# Editing a minibinder against an acylphosphatase

Our target is an acylphosphatase from Nitrospirota.

Target sequence: MPQIESIHIYVSGKVQGVGYRDFTQRRAADLQLKGYARNLADGRVEIEVEGERAKIEELVQSLRQGPPRSKVTAVDISWGPSSNRFHAFSIRS

Starting minibinder: MPDFERMTDAQLLAEYARLLREPPSASRDRQGARISRLAYERGGAGERIRAIHREVFGPGRTPREQARILRRLARRFRREERRAA

Here is the predicted structure of the unmutated complex.
């Protein structure tokens, strides 16, 4: 049984108003990852993800690139155990 | 890339705090992610790394507040490193 883990992410740069949360949701769904993405008032995007380690690593690679209109300047992450508390990947306000 | 796998938990915490004072870059981001991953795998320092991550980068944190937190952490972990030496 693959180990389920979690990652908490803050993405900085030109990442709001460029389709970043939609990009994240679509990629997470393709990878069968659960969690959320939301815009922060300071211009960053906050993401929390649960799932298989290898799939999370793939998501993180995509997040460093971002969608075409984005300019990602930093991706700050921390790893931890999963509490298995998400049922889908959602966009939050 | 530093050999984080040979570092103790005290050394990983000190390295993490030092790294966060560097300007953002792809290299800094990858090193921080690797330290977080290793600390989590070991169990002890992982929760401390996650707490630092949340304190420094959490919503509502201004750059000035981040710098203040990082200076405090750097002082603390330099003391911890000196005691371990």
């Amino acid at each position: 049984m693959p180990q389920i883990e979690s990652i908490h992410i803050y993405v900085s740069g030109k990442v709001q108003g460029v389709g970043y949360r939609d990009f994240t949701q679509r990629r997470a769904a393709d990878l069968q990852l659960k969690g959320y993405a939301r815009n922060l008032a300071d211009g960053r995007v906050e993401i929390e993800v649960e799932g298989e380690r290898a799939k999370i690593e793939e998501l993180v690679q995509s997040l460093r690139q971002g969608p075409p209109r984005s300019k990602v300047t930093a991706v700050d992450i921390s790893w931890g155990p999963s509490s298995n508390r998400f049922h889908a990947f959602s966009i939050r306000s | 890339m530093p050999d984080f796998e040979r570092m103790t938990d005290a050394q990983l915490l000190a390295e993490y705090a030092r790294l966060l004072r560097e300007p953002p870059s792809a290299s800094r981001d990858r090193q921080g992610a690797r330290i977080s991953r290793l600390a989590y795998e070991r169990g002890g320092a992982g929760e401390r790394i996650r707490a630092i991550h949340r304190e420094v980068f959490g919503p509502g944190r201004t750059p000035r507040e981040q710098a203040r937190i990082l200076r405090r952490l750097a002082r603390r972990f330099r003391r911890e490193e000196r005691r371990a030496a």

Every structure and every verdict on binding here comes from computation, and none from experiment.

## Round 1: R37K

We begin with R37K, and predicted binding is unchanged. Arg37, on the binder's second helix, lies against the target's Trp79 and Arg53 and forms a salt bridge with its Glu5. Lysine keeps that packing and pairs with the target's Glu57 instead. One long, positive side chain seems as good as the other, and we keep the starting design as the parent.

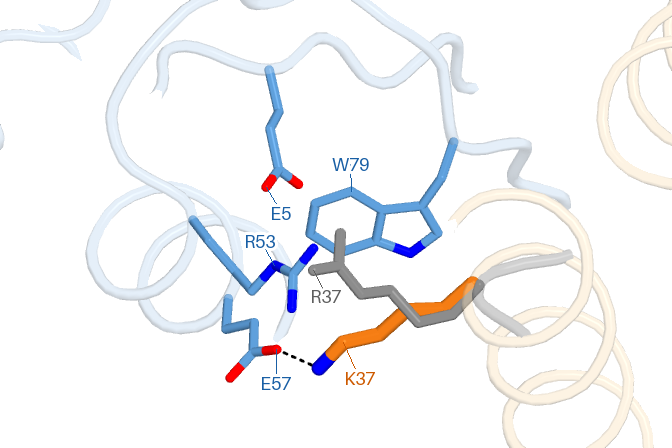
R37K beside the target's Glu5, Arg53, Glu57 and Trp79, with the old side chain gray, the new one orange and target residues blue. These views use one predicted model apiece and draw its polar contacts as dashes; some don't hold up in repeat predictions, and the text doesn't count them.

## Round 2: G60D

G60D ranks level with the parent. The binder's Gly60 sits in a loop and only grazes the target's Asp42, and aspartate finds no lasting partner there. The edit is not kept.

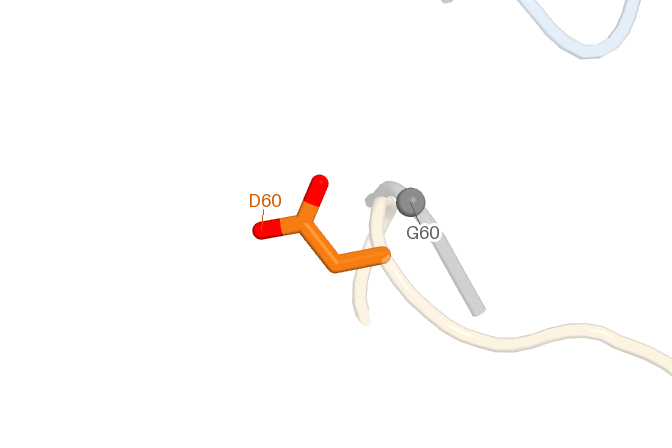
G60D, with no target residue near enough to draw.

## Round 3: A26G

A26G ranks higher and becomes the parent. Neither alanine nor glycine at this spot in the binder's second helix makes steady contact with the target, so the contacts do not explain the gain.

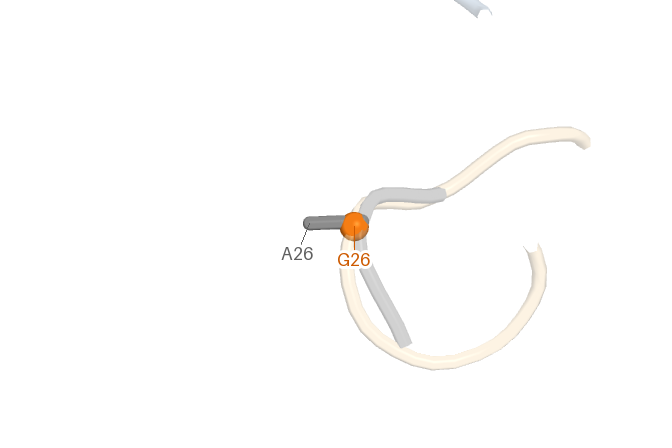
A26G, with no target residue within drawing range.

## Round 4: E41R

With E41R, predicted binding is sharply reduced, and the parent stays. Glu41, on the binder's second helix, forms a salt bridge with the target's Arg53. Arginine makes no steady contact, and the binder's His53 also loses its hydrogen bond to the target's Ser78. A plausible reading is that a positive charge here is unwelcome opposite the target's own arginine.

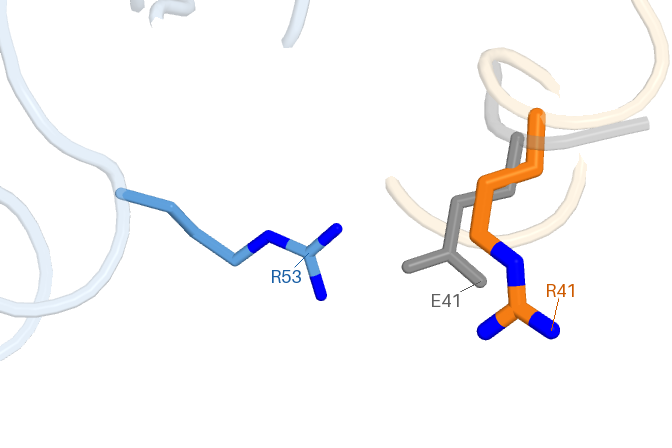
E41R and the target's Arg53.

## Round 5: P24V, D29M and Y40L

Together, P24V, D29M and Y40L rank far lower and are dropped. The variant has no reliable docked arrangement, so we can only look at what it replaces. The binder's loop residue Pro24 brushes the target's Thr73 and Ala74. Binder Asp29 hydrogen-bonds to the backbone of target Val75, and binder Tyr40 covers the target's Glu5, Trp79, Gly80 and Pro81. Methionine cannot accept that bond as aspartate does, and leucine lacks tyrosine's broad ring, but we cannot single out a cause.

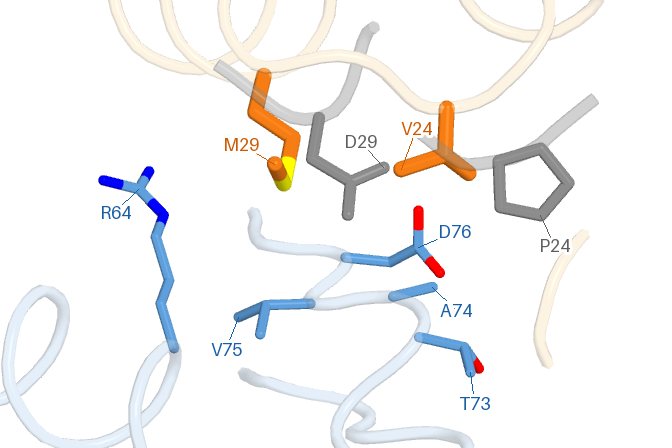
D29M and P24V near the target's Arg64, Thr73, Ala74, Val75 and Asp76.

## Round 6: D29E, R37Y and F57L

D29E, R37Y and F57L rank far higher, and all three pass into the new parent. The binder's Asp29 sat close to a like charge, the target's Asp76. The longer Glu29 gives up the hydrogen bond to target Val75 and reaches a salt bridge with target Arg64.

Binder Tyr37 still lies on the target's Trp79 and Arg53, now without setting positive against positive, and it hydrogen-bonds to target Glu5, as binder Tyr40 now does too. On the binder's third helix, Leu57 keeps phenylalanine's packing on the target's Tyr10 and Asp76 and its backbone hydrogen bond to target Arg44.

Nearby, the binder's His53 and Arg54 engage the target's His8, while His53 loses its hydrogen bonds to target Asp76 and Ser78. Notice that binder Glu41's salt bridge also goes, so it is apparently dispensable. The credit belongs to the three edits as a group.

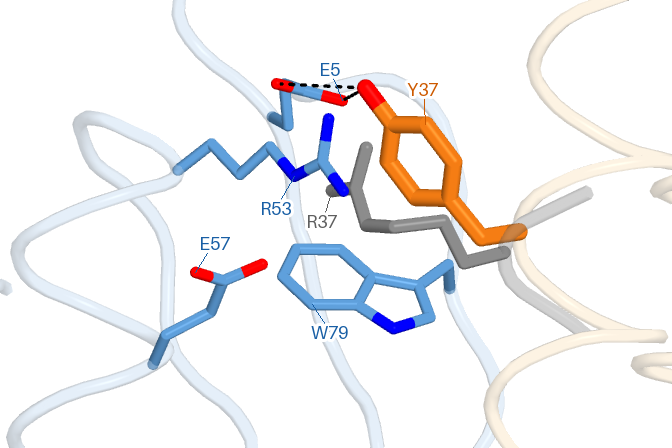
R37Y among the target's Glu5, Arg53, Glu57 and Trp79.

## Round 7: I49N

I49N ranks far lower, and we leave it behind. Ile49, on the binder's third helix, only skims the target's Ser78, yet with asparagine the complex cannot be placed with confidence. So light a contact hardly explains that. Perhaps the nonpolar side chain supports the binder's own fold.

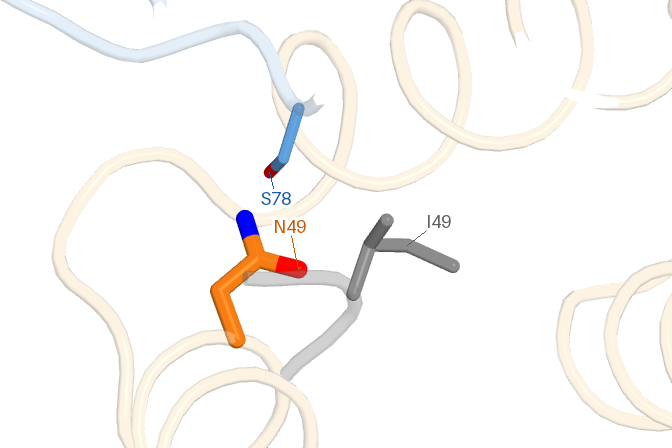
I49N, laid onto the parent's pose, near the target's Ser78.

## Round 8: A33L, R50N and L57D

Predicted binding falls steeply with A33L, R50N and L57D, so the parent stands. No dependable pose emerges. In the parent, the binder's small Ala33 rests on the target's Ile77, and binder Arg50 hydrogen-bonds to the target's Ser6, Ser78 and Trp79 backbone. Binder Leu57 lies against target Asp76. Crowding, lost hydrogen bonds or charge repulsion could each contribute.

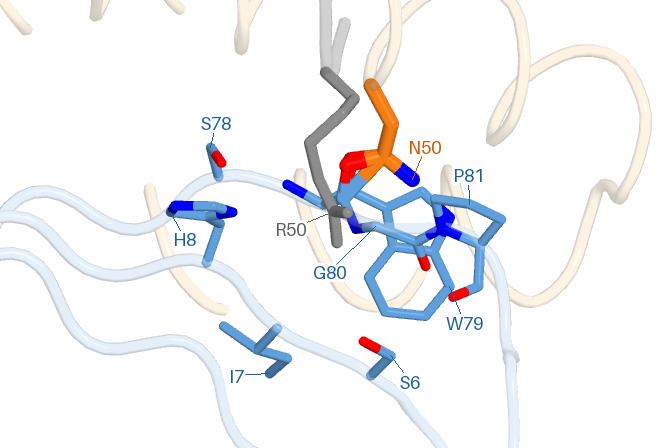
R50N with the target's Ser6, Ile7, His8 and Ser78 through Pro81.

## Round 9: E29D, E55A and L57Y

The combination of E29D, E55A and L57Y ranks much lower and is discarded. Binder Asp29 trades the salt bridge with target Arg64 for the Val75 backbone, again close to target Asp76. Binder position 55 has no steady target contact before or after. Binder Tyr57 keeps leucine's contacts and even adds a hydrogen bond to Asp76. An extra hydrogen bond, then, does not guarantee a better prediction.

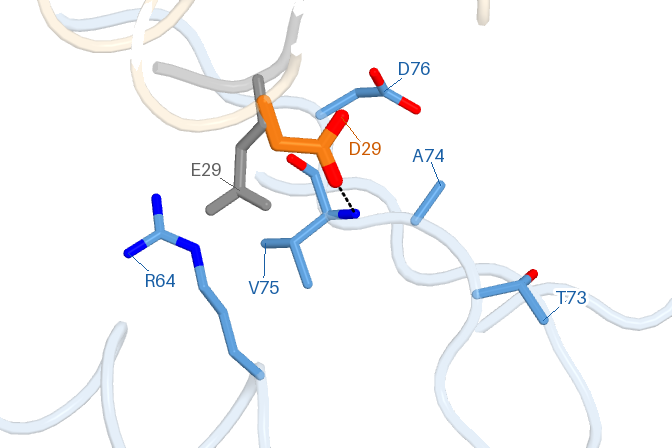
E29D near the target's Arg64 and Thr73 through Asp76.

## Round 10: Y37W, I49T and L57I

Y37W, I49T and L57I greatly reduce predicted binding, and none is kept. Binder Trp37 packs where tyrosine did but, lacking its hydroxyl, drops the hydrogen bond to target Glu5. Binder Thr49 touches the target only lightly, Ile57 keeps leucine's contacts, and Arg50 loosens its hold on target Ser78. This round cannot tell us which change matters.

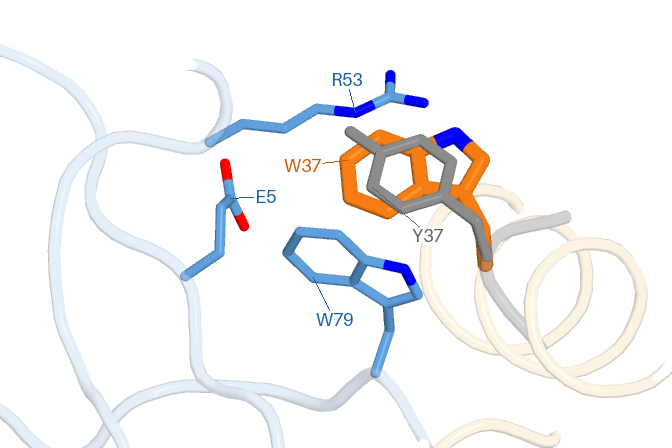
Y37W against the target's Glu5, Arg53 and Trp79.

## Round 11: R50S

R50S leaves predicted binding where it was. The binder's Arg50 packs on the target's His8 and Ser78 and hydrogen-bonds to Ser6, Ser78 and Trp79 on its strands. Serine scarcely reaches Ser78, though binder Tyr37 gains a hydrogen bond to target Arg53. That whole arginine network appears optional. We stay with the parent.

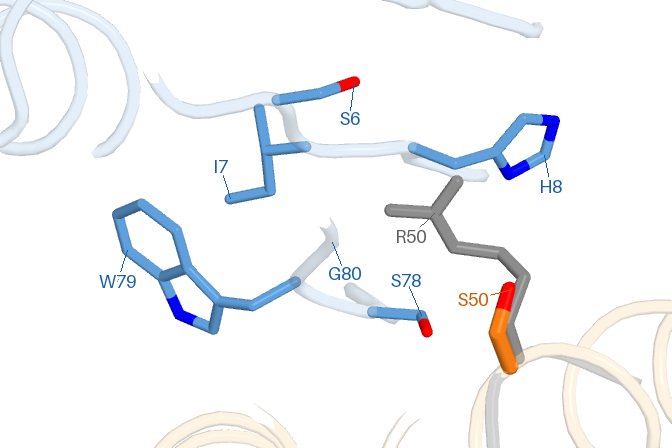
R50S with the target's Ser6, Ile7, His8, Ser78, Trp79 and Gly80.

## Round 12: P24E, Y37N and R54K

P24E, Y37N and R54K rank far below the parent, which we keep. The modelled placement is too uncertain to give new contacts. Glutamate adds charge to a binder loop at the edge of the interface, and asparagine removes the ring that lay on target Trp79. Lysine replaces an arginine that bridged the target's Glu46 and Glu48. Lost packing is one possible cause among several.

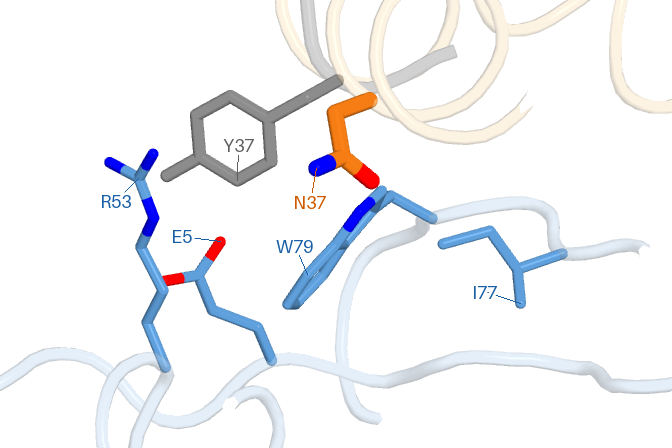
Y37N, overlaid on the parent's pose, with the target's Glu5, Arg53, Ile77 and Trp79.

## Round 13: E29T, S36N and R54K

With E29T, S36N and R54K, predicted binding drops a long way, and again the parent stays. Binder Thr29 exchanges the salt bridge with target Arg64 for a hydrogen bond to the Val75 backbone. Binder Asn36 keeps serine's bond to the target's Trp79 backbone and adds one to Ile77. Binder Lys54 retains only its packing on target His8. Meanwhile, binder Tyr37 leaves target Glu5 and Tyr40 leaves target Pro81, hinting that the second helix has shifted.

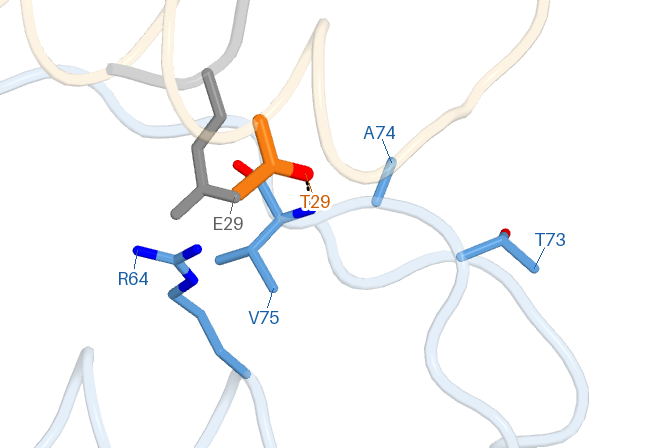
E29T beside the target's Arg64, Thr73, Ala74 and Val75.

## Round 14: E29D

On its own, E29D ranks about the same, so glutamate remains. The binder's aspartate gives up target Arg64 and hydrogen-bonds to the Val75 backbone, despite nearby Asp76. Either acid seems to serve. This suggests that round 6 owes its gain mainly to R37Y, F57L or both, and that round 9's loss involves E55A or L57Y.

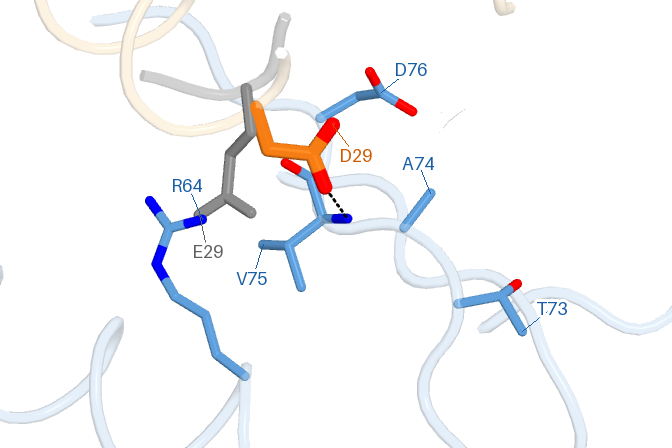
E29D with the target's Arg64, Thr73, Ala74, Val75 and Asp76.

## Round 15: R54N

R54N makes no real difference to predicted binding and is not adopted. Arg54, on the binder's third helix, contacts the target's His8 and forms salt bridges with its Glu46 and Glu48. Asparagine swaps these for a hydrogen bond to target Tyr10. Losing those bridges is therefore unlikely, by itself, to explain rounds 12 and 13.

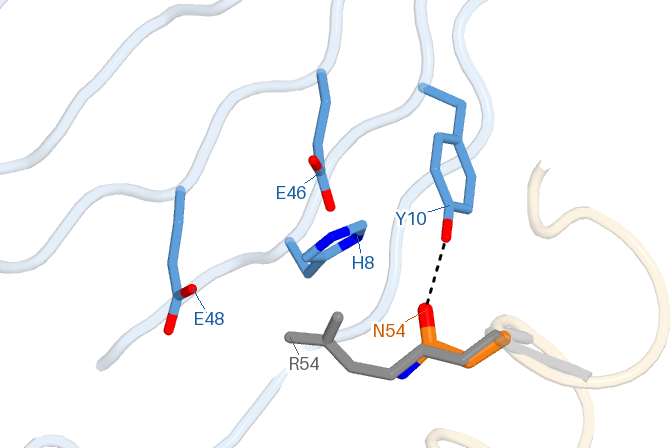
R54N near the target's His8, Tyr10, Glu46 and Glu48.

## Round 16: L57D

L57D alone ranks far lower, leaving the parent in place. The binder's leucine lies on the target's Tyr10 and Asp76, and with aspartate no trustworthy pose is found. We can infer a double cost: nonpolar packing is lost, and one acid faces another. This edit could be enough to account for round 8.

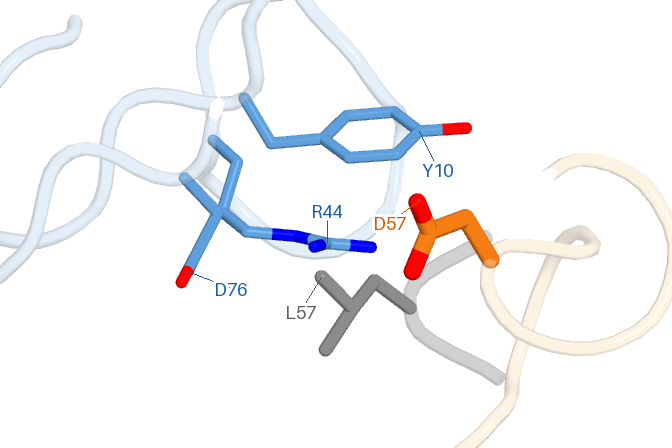
L57D, placed on the parent's pose, beside the target's Tyr10, Arg44 and Asp76.

## Round 17: R50Y

Predicted binding is reduced by R50Y, so arginine stays. The binder's new ring gives up arginine's hydrogen bonds and spreads over the target's His8 and Ser78 through Pro81. At the same time, binder Tyr37 no longer packs on target Glu5, and Tyr40 loses Glu5 altogether. Since serine is tolerated here, the likelier problem is a rigid, bulky ring disturbing its neighbors.

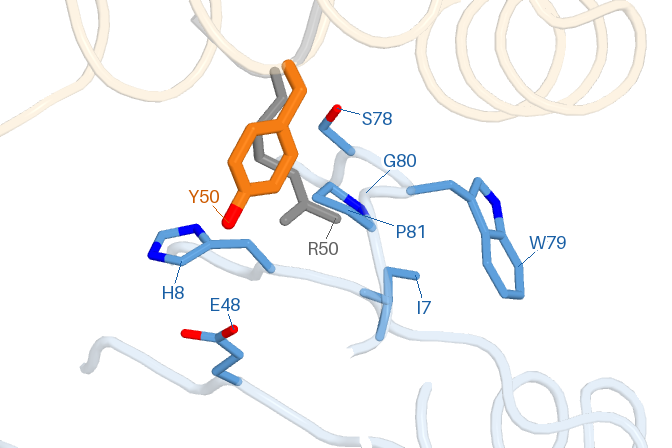
R50Y with the target's Ile7, His8, Glu48 and Ser78 through Pro81.

## Round 18: L57I

L57I ranks far below the parent and is set aside. The binder's isoleucine keeps the same contacts with the target's Tyr10, Asp76 and Arg44, and its neighbors even gain hydrogen bonds, so the contacts do not explain the loss. Isoleucine branches closer to the backbone than leucine or phenylalanine, which may suit this helical position poorly. This edit could also account for round 10.

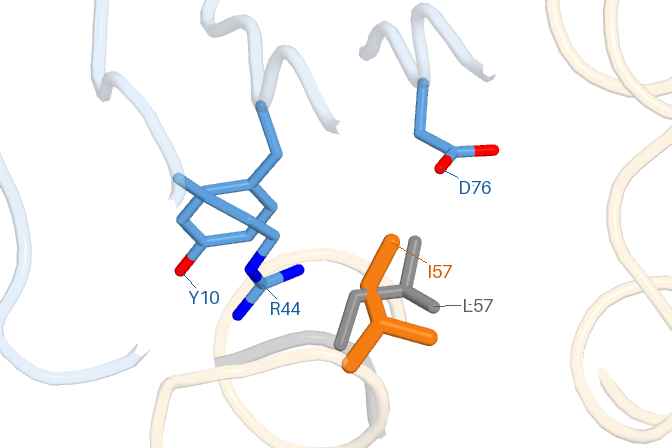
L57I beside the target's Tyr10, Arg44 and Asp76.

## Round 19: E29R, R50K and L57N

E29R, R50K and L57N strongly reduce predicted binding and are not carried forward. The complex has no convincing pose. Binder Arg29 would face the target's Arg64, Lys50 offers fewer hydrogen-bonding options than arginine, and Asn57 puts a polar group where leucine packed on target Tyr10. We cannot separate their effects.

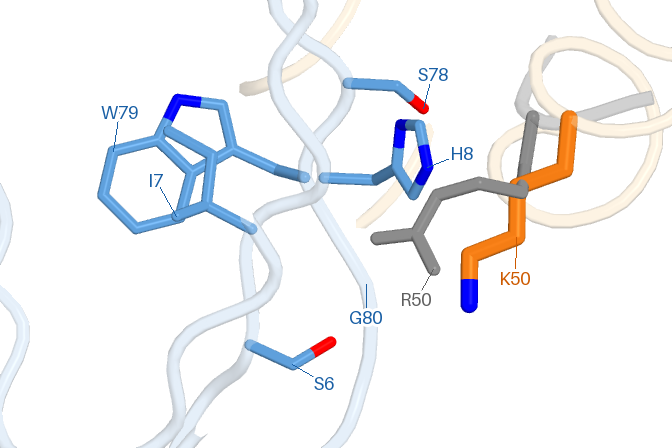
R50K, superimposed on the parent's pose, with the target's Ser6 through His8 and Ser78 through Gly80.

## The final design

The best design is the parent from round 6, carrying A26G, D29E, R37Y and F57L. It ranks far higher than the start, and its interface is predicted with confidence.

Final sequence: MPDFERMTDAQLLAEYARLLREPPSGSRERQGARISYLAYERGGAGERIRAIHREVLGPGRTPREQARILRRLARRFRREERRAA

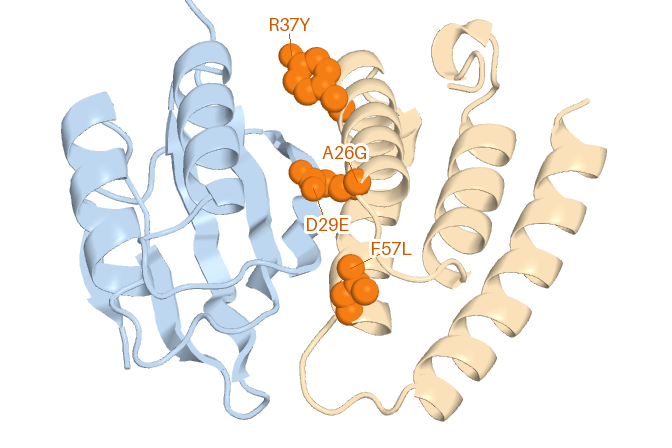
The final complex, with the target pale blue, the binder pale orange and side chains that differ from the start as orange spheres.

## What this target wants

The predictions favor two binder helices laid along the target's strands. On the second helix, they favor tyrosines at 37 and 40, covering the target's Trp79 and hydrogen-bonding to its Glu5, though neither is tested alone. An acid at 29 works at either length, reaching the target's Arg64 or Val75 backbone. The small Ala33 and Ser36 fit against the target's 77 to 79 stretch, and glycine is preferred to alanine at 26 for reasons the contacts do not reveal.

On the third helix, the predictions favor leucine at 57, against the target's Tyr10 and Asp76. Both aspartate and isoleucine cost a great deal there, so shape seems to matter along with nonpolar character. Binder His53, never edited, sits centrally between the target's His8, Tyr10 and Ser78. The arginines at 50 and 54 look important, yet serine at 50 or asparagine at 54 ranks about as well.

Beyond position 57, the predictions argue against arginine at 41 opposite the target's Arg53, a bulky tyrosine at 50, and polar asparagine in place of Ile49, however little that residue touches the target.